# Mutating a minibinder against a SixA phosphatase family protein

The target was a SixA phosphatase family protein from Candidatus Trichorickettsia mobilis.

Target sequence: MKRIILMRHAAATKSSSVSDFNSQLNGMGESQAIAAGNFIANLGIDQVLVSPTKRTTQTLSIILQQVEIPEIESVRALYESSSSKIIEIISGTADNINNLMILGHNPTIYQLVLELAQNSSKEYERMLTTTMSTAQIVVIEFTDLVDWRKISLQLGKGSITHIFNPNLELGEN

Starting minibinder, 66 residues: MEKWEREFLDALDDLEDPALVRELREAFDREGGSPKMRSIFKLIAVLIQDGAPEDQIAEIFRQARS

Here is the predicted structure of the unmutated complex.
Amino acid sequence: MKRIILMRHAAATKSSSVSDFNSQLNGMGESQAIAAGNFIANLGIDQVLVSPTKRTTQTLSIILQQVEIPEIESVRALYESSSSKIIEIISGTADNINNLMILGHNPTIYQLVLELAQNSSKEYERMLTTTMSTAQIVVIEFTDLVDWRKISLQLGKGSITHIFNPNLELGEN
Amino acid sequence: MEKWEREFLDALDDLEDPALVRELREAFDREGGSPKMRSIFKLIAVLIQDGAPEDQIAEIFRQARS
Repeated sequence: MKRIILMRHAAATKSSSVSDFNSQLNGMGESQAIAAGNFIANLGIDQVLVSPTKRTTQTLSIILQQVEIPEIESVRALYESSSSKIIEIISGTADNINNLMILGHNPTIYQLVLELAQNSSKEYERMLTTTMSTAQIVVIEFTDLVDWRKISLQLGKGSITHIFNPNLELGEN
Repeated sequence: MEKWEREFLDALDDLEDPALVRELREAFDREGGSPKMRSIFKLIAVLIQDGAPEDQIAEIFRQARS
């Protein structure tokens, strides 16, 4: 069984004096990343693919204060490319990786959720309204996937087992 | 020496700030066996290879030590 854990970066500031690539987390984003780290601490992430932008790598750095992740790879396609290109990259994942985390951006990260798990229950689809919120995490299981090279044969067959939304968690406290 | 350790130490040669290099090298020697710090050092190596600003690298390192 393989899992894909899809996460959007935490909340970031906009500034006309800073490029989009270099925009950084704000105070809310730091709190969201801490909460996200608490959520994923028990998932046993074997590898993370992270976009090279400042906001995605800052999100990851905060998570790593709580969680060990043995394999870390920067993937520029997470910032610049389509969901179909990312699925191709996923197909190259080593077979000893069971829990693969992907930390990226909308719209691509949301499109990945849809493409991987579009036949999941409508209750989970409704929770993912039109996009993913900052620092939101979706966990998708593939019970019949043994070889990452066959991920393209599993599109739509993923089962969403968990959805974490830090804004709901933080707002309730 | 493991492959990731060699990659981290090699990446330090690409940094320009000698104080940052010294601090990272000293922490690596002291704390490289810590599971938390291993993941942080691996992220730092990736950021150096990507050409990330050195102040970003320094901030990540300081946050990990606090």

The site comprised the target helix carrying Lys54 to Gln65, the loop through Glu68, Ile69 and Pro70, and neighbouring strands. The binder faced it with helices 3 and 4. All structures, and all judgments of whether binding rose, fell or held, were computed rather than measured.

## Trial 1: S39K

Binder Ser39, in helix 3, touched target Leu64 and hydrogen-bonded to the Ile69 backbone. Relative to the starting design, S39K greatly weakened the predicted association. No reliable pose emerged, perhaps because a long, charged side chain could not fit so near the target backbone. It was dropped.

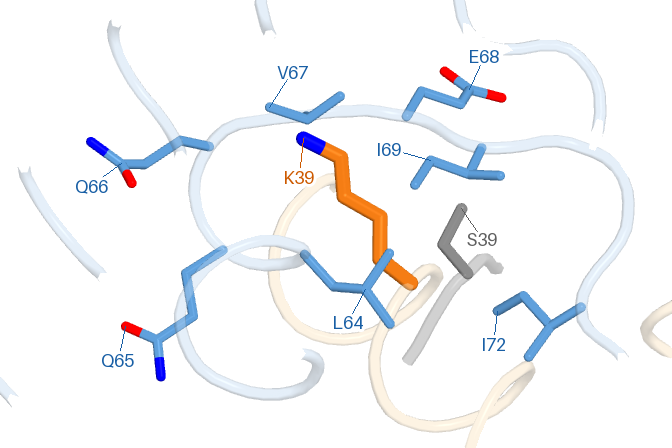
S39K near target Leu64, Glu68 and Ile69, with the old side chain gray, the new one orange and target residues blue. In every panel, a dashed line is a polar contact in that particular model; the description keeps to bonds found in a majority of the models.

## Trial 2: L43W

Binder Leu43, in helix 3, lay against target Leu60, Ser61, Leu64 and Ile72. The outcome of L43W was a predicted gain in binding, making it the running best. Tryptophan kept the hydrophobic partners, reached target Val50 and Thr57, and hydrogen-bonded to Ser61. Its broad ring probably filled this mostly nonpolar patch better. Elsewhere, binder Lys42 formed a salt bridge with target Glu71, while binder Arg38 lost one with Glu68.

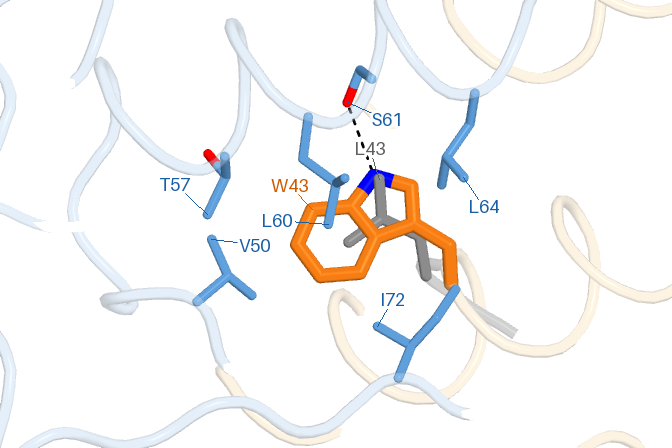
L43W among target Val50, Thr57, Leu60, Ser61, Leu64 and Ile72.

## Trial 3: A64V

Binder Ala64, in helix 4, made a backbone hydrogen bond to target Gln65. The A64V variant was expected to bind less tightly than the running best and was discarded. Valine touched target Ser61 and Gln65, but the bond disappeared, as did contacts from binder Pro35 and Ile40. The added bulk may have nudged the helices apart.

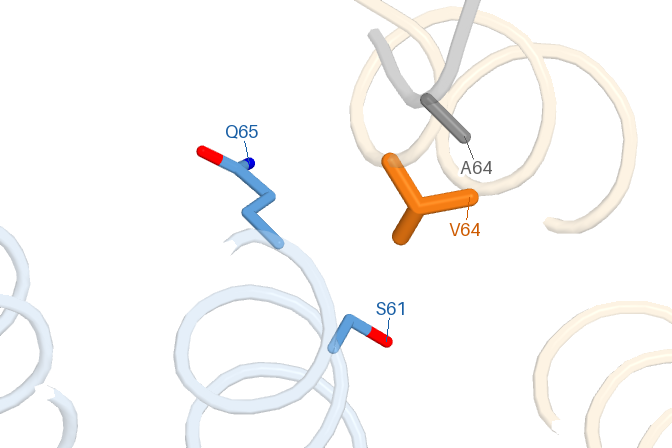
A64V beside target Ser61 and Gln65.

## Trial 4: S39I

Binder Ser39 still bonded to the target Ile69 backbone. Relative to the running best, S39I sharply weakened the modelled association and was rejected. No dependable pose was found. Isoleucine has no hydroxyl to offer that backbone, and its branching may have crowded it.

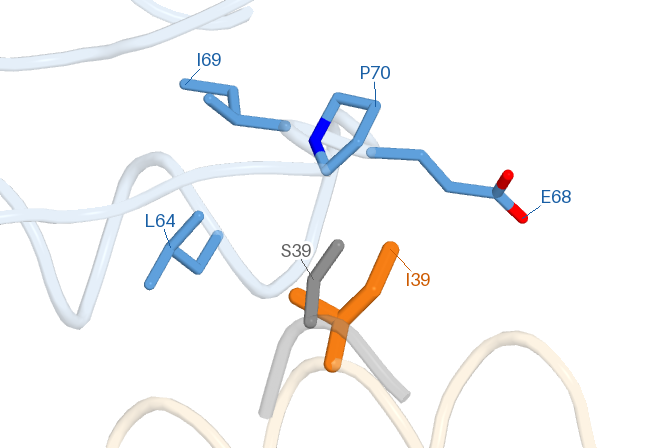
S39I near target Leu64, Glu68, Ile69 and Pro70.

## Trial 5: A64D

This mutation replaced binder Ala64, whose backbone bonded to target Gln65. The outcome was a large predicted loss of binding, so alanine stayed. Aspartate rested against Gln65 without the bond, and binder Gln56 left target Lys54. A charge with no compensating partner probably added to the cost of a larger side chain.

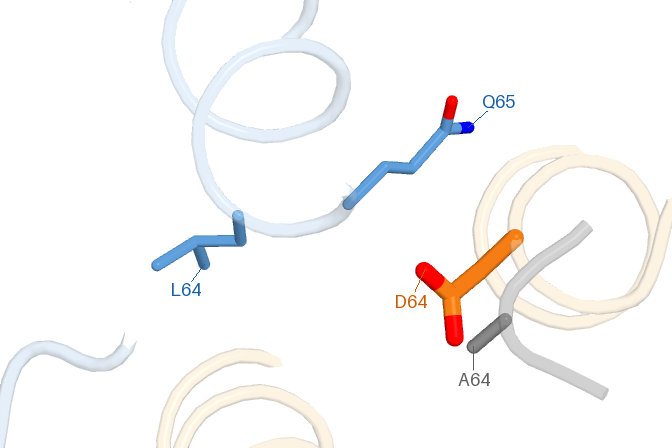
A64D beside target Leu64 and Gln65.

## Trial 6: Q63M

Binder Gln63, in helix 4, only grazed target Gln65. The Q63M variant was predicted to bind more tightly and became the running best. Methionine lay across target Gln58, Ser61 and Ile62, and its backbone took over from binder Ala64 in bonding to Gln65. Binder Glu59 also gained a salt bridge to target Lys54 and a hydrogen bond to Gln58. The flexible, nonpolar side chain apparently seated helix 4 better along the target helix.

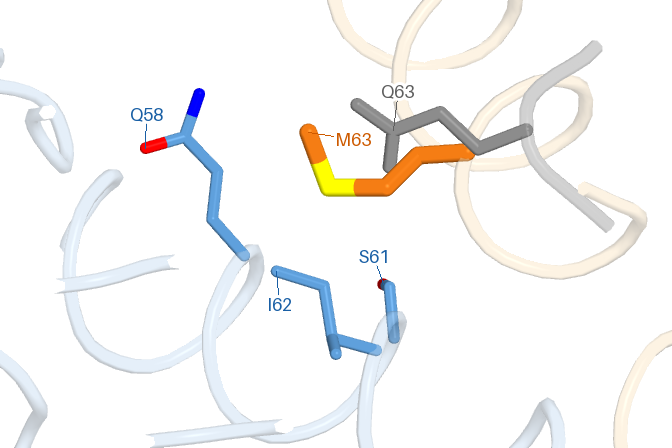
Q63M with target Gln58, Ser61 and Ile62, the old binder superimposed on the new pose.

## Trial 7: I60Y

Binder Ile60, in helix 4, contacted target Thr57, Gln58 and Ser61. Relative to the running best, I60Y greatly weakened the computed association and was set aside. Tyrosine kept Thr57 and Gln58 but lost Ser61. That small change explained little; the ring may have been too large between the helices.

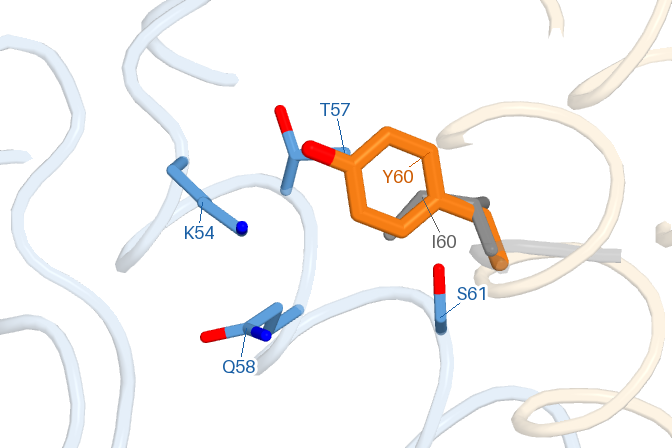
I60Y near target Lys54, Thr57, Gln58 and Ser61.

## Trial 8: D50G and M63Q

Binder Asp50, in helix 3, hydrogen-bonded to target Ser74, while binder Met63 covered Gln58, Ser61 and Ile62. The outcome of D50G with M63Q was a predicted loss of binding, and neither was kept. Glycine made no lasting contact, glutamine merely brushed target Gln65, and binder Glu59 lost both polar partners. Undoing Q63M plausibly contributed, leaving the share of D50G unknown.

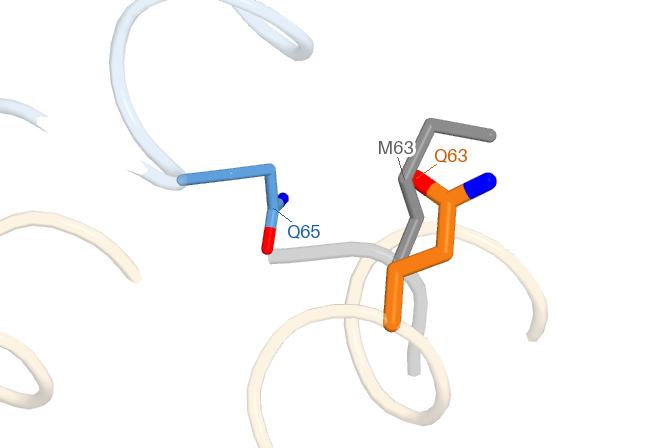
M63Q beside target Gln65, the old binder superimposed on the new pose.

## Trial 9: K36I and W43R

Binder Lys36, in helix 3, touched target Gln65 and bonded to its backbone; binder Trp43 filled the patch around Leu60, Leu64 and Ile72. The variant with K36I and W43R was expected to bind far less tightly than the running best and was discarded. It gave no trustworthy pose. Placing a charge on that nonpolar patch was a plausible cause, though this trial alone could not separate the mutations.

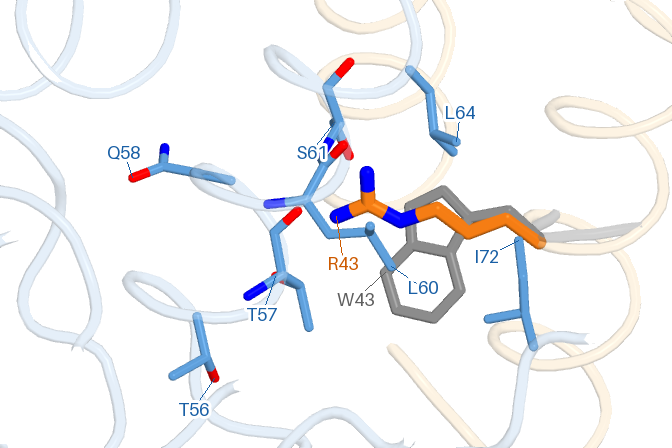
W43R near target Thr57, Leu60, Ser61, Leu64 and Ile72, the variant superimposed on the earlier design's pose.

## Trial 10: K36I

Here only binder Lys36, the partner of target Gln65, was replaced. Relative to the running best, K36I left the predicted association about the same and was not adopted. Isoleucine gave up Gln65 and leaned on target Glu68. The lysine's hydrogen bond thus seemed dispensable, pointing to W43R as the main problem in trial 9.

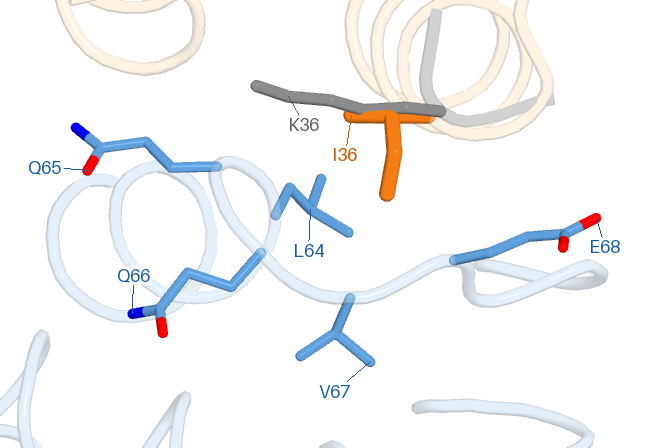
K36I near target Gln65, Val67 and Glu68.

## Trial 11: L47Q and A64I

Binder Leu47, in helix 3, skimmed target Thr57, and binder Ala64 now sat against Ser61. The outcome of L47Q with A64I was a modelled loss of binding, so both were dropped. Glutamine likewise only skimmed Thr57. Isoleucine added target Gln65, but binder Glu59 lost its polar contacts and binder Ile60 left Thr57. This fitted the earlier signs of limited room at binder position 64, although L47Q may have contributed.

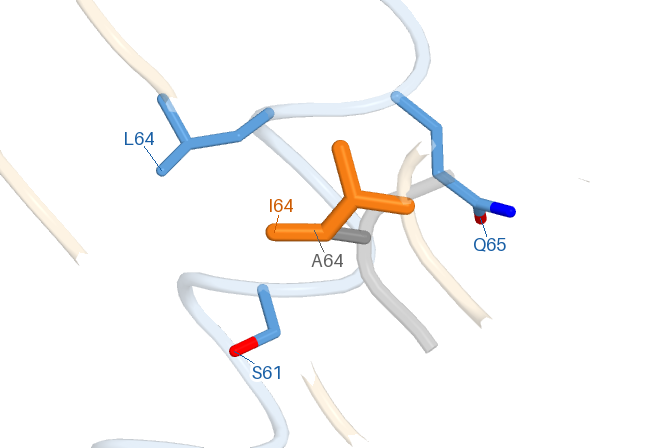
A64I beside target Ser61, Leu64 and Gln65.

## Trial 12: E59L

Binder Glu59, in helix 4, formed a salt bridge with target Lys54 and a hydrogen bond with Gln58. The E59L variant was predicted to bind far less tightly than the running best and was rejected. Leucine found no stable contact, suggesting that this polar end of the site rewarded a carboxylate and offered little hydrophobic packing.

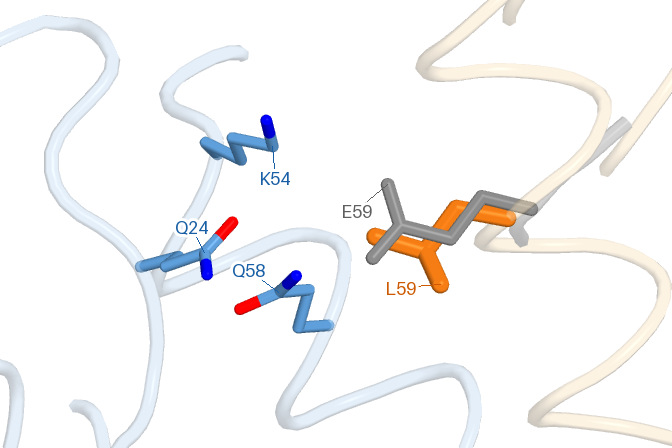
E59L near target Gln24, Lys54 and Gln58.

## Trial 13: S39L and V46N

In helix 3, binder Ser39 bonded to the target Ile69 backbone and binder Val46 rested on Ser74. Relative to the running best, S39L with V46N greatly weakened the predicted association, and neither was retained. Leucine touched target Pro70, Glu71 and Ile72, while asparagine stayed on Ser74. Binder Lys36 and Lys42 lost their bonds to the target backbone, and binder Leu47 and Asp50 reached target Pro52. Helix 3 seemed to have shifted, possibly to accommodate leucine, but neither mutation was tested alone.

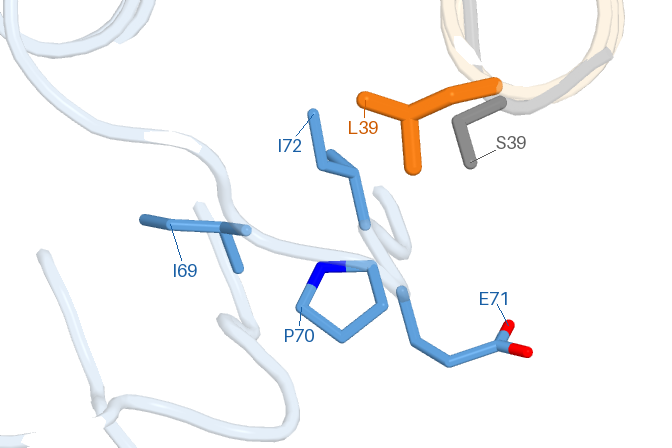
S39L with target Ile69, Pro70, Glu71 and Ile72, the old binder superimposed on the new pose.

## Trial 14: Q56L and E59R

In helix 4, binder Gln56 lightly touched target Lys54 and Thr57, while binder Glu59 paired with Lys54 and Gln58. The outcome of Q56L with E59R was a computed loss of binding, and the pair was discarded. Leucine remained peripheral, and arginine put a positive charge near Lys54. Repulsion was a likely contributor, though the effect of Q56L was not isolated.

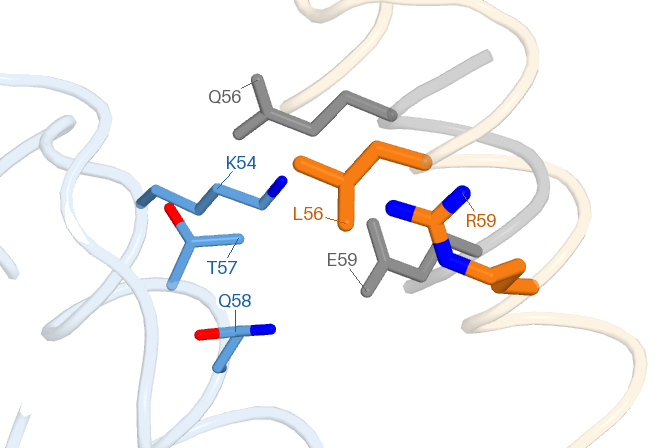
Q56L and E59R near target Lys54, Thr57 and Gln58.

## Trial 15: A52T and I60L

Binder Ala52, in a loop, had no persistent target contact; binder Ile60 touched target Thr57, Gln58 and Ser61. The variant with A52T and I60L was expected to bind more tightly and became the running best. Threonine also stayed off the target, while leucine kept Thr57 and Gln58 but lost Ser61, as tyrosine had. The contacts did not explain the gain. Leucine's preference for helices may have helped, but neither mutation could be credited alone.

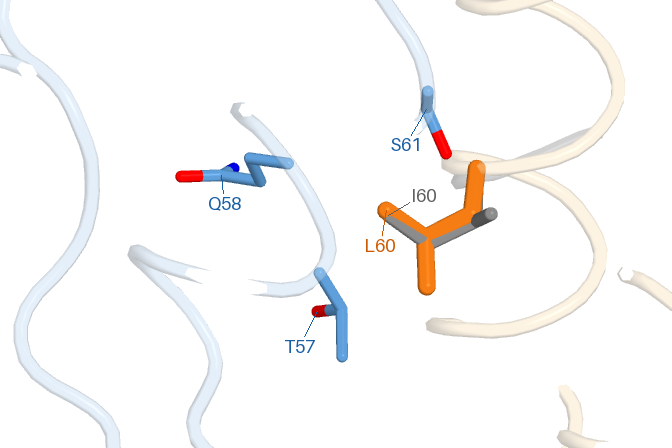
I60L beside target Thr57, Gln58 and Ser61.

## Trial 16: S39M

Binder Ser39 retained its bond to the target Ile69 backbone. Relative to the running best, S39M weakened the predicted association and was not kept. Methionine spread over target Leu64, Val67, Glu68 and Ile69 without that bond. Flexibility may have limited the damage, but the extra packing apparently could not replace a small hydrogen-bonding side chain.

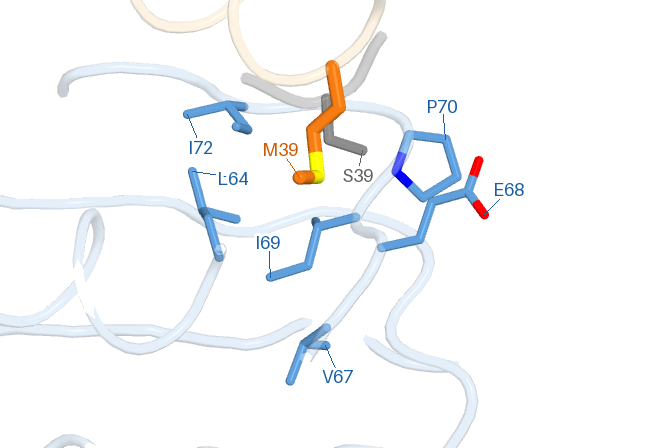
S39M among target Leu64, Val67, Glu68 and Ile69.

## The final design

The overall best came from trial 15 and carried L43W, A52T, I60L and Q63M. It was predicted to bind far better than the starting design, with a confidently modelled interface.

Final sequence: MEKWEREFLDALDDLEDPALVRELREAFDREGGSPKMRSIFKWIAVLIQDGTPEDQIAELFRMARS

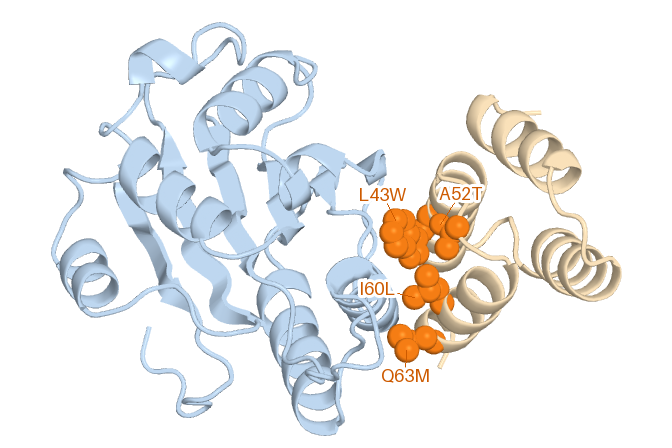
The final complex, with the target pale blue, the binder pale orange and side chains that differ from the start as orange spheres.

## What this target wants from a binder

On binder helix 3, the predictions favored tryptophan at position 43, covering target Val50, Leu60, Leu64 and Ile72 while bonding to Ser61. At position 39 they favored a small serine bonded to the target Ile69 backbone; every variant with a larger residue there fared worse. Binder Lys42 and Asp50 supplied polar contacts to target Pro70, Glu71 and Ser74, though neither was tested alone. Binder position 36 tolerated isoleucine as well as lysine.

On helix 4, they favored methionine at 63 against target Gln58, Ser61 and Ile62, a medium aliphatic residue at 60, and alanine at 64. Glutamate was preferred at 59, near target Lys54 and Gln58, although only its hydrogen bond to Gln58 persisted in the final model.

The predictions argued against bulk at binder positions 39 and 64, tyrosine at 60, charge at 43 or 64, and loss of the carboxylate at 59.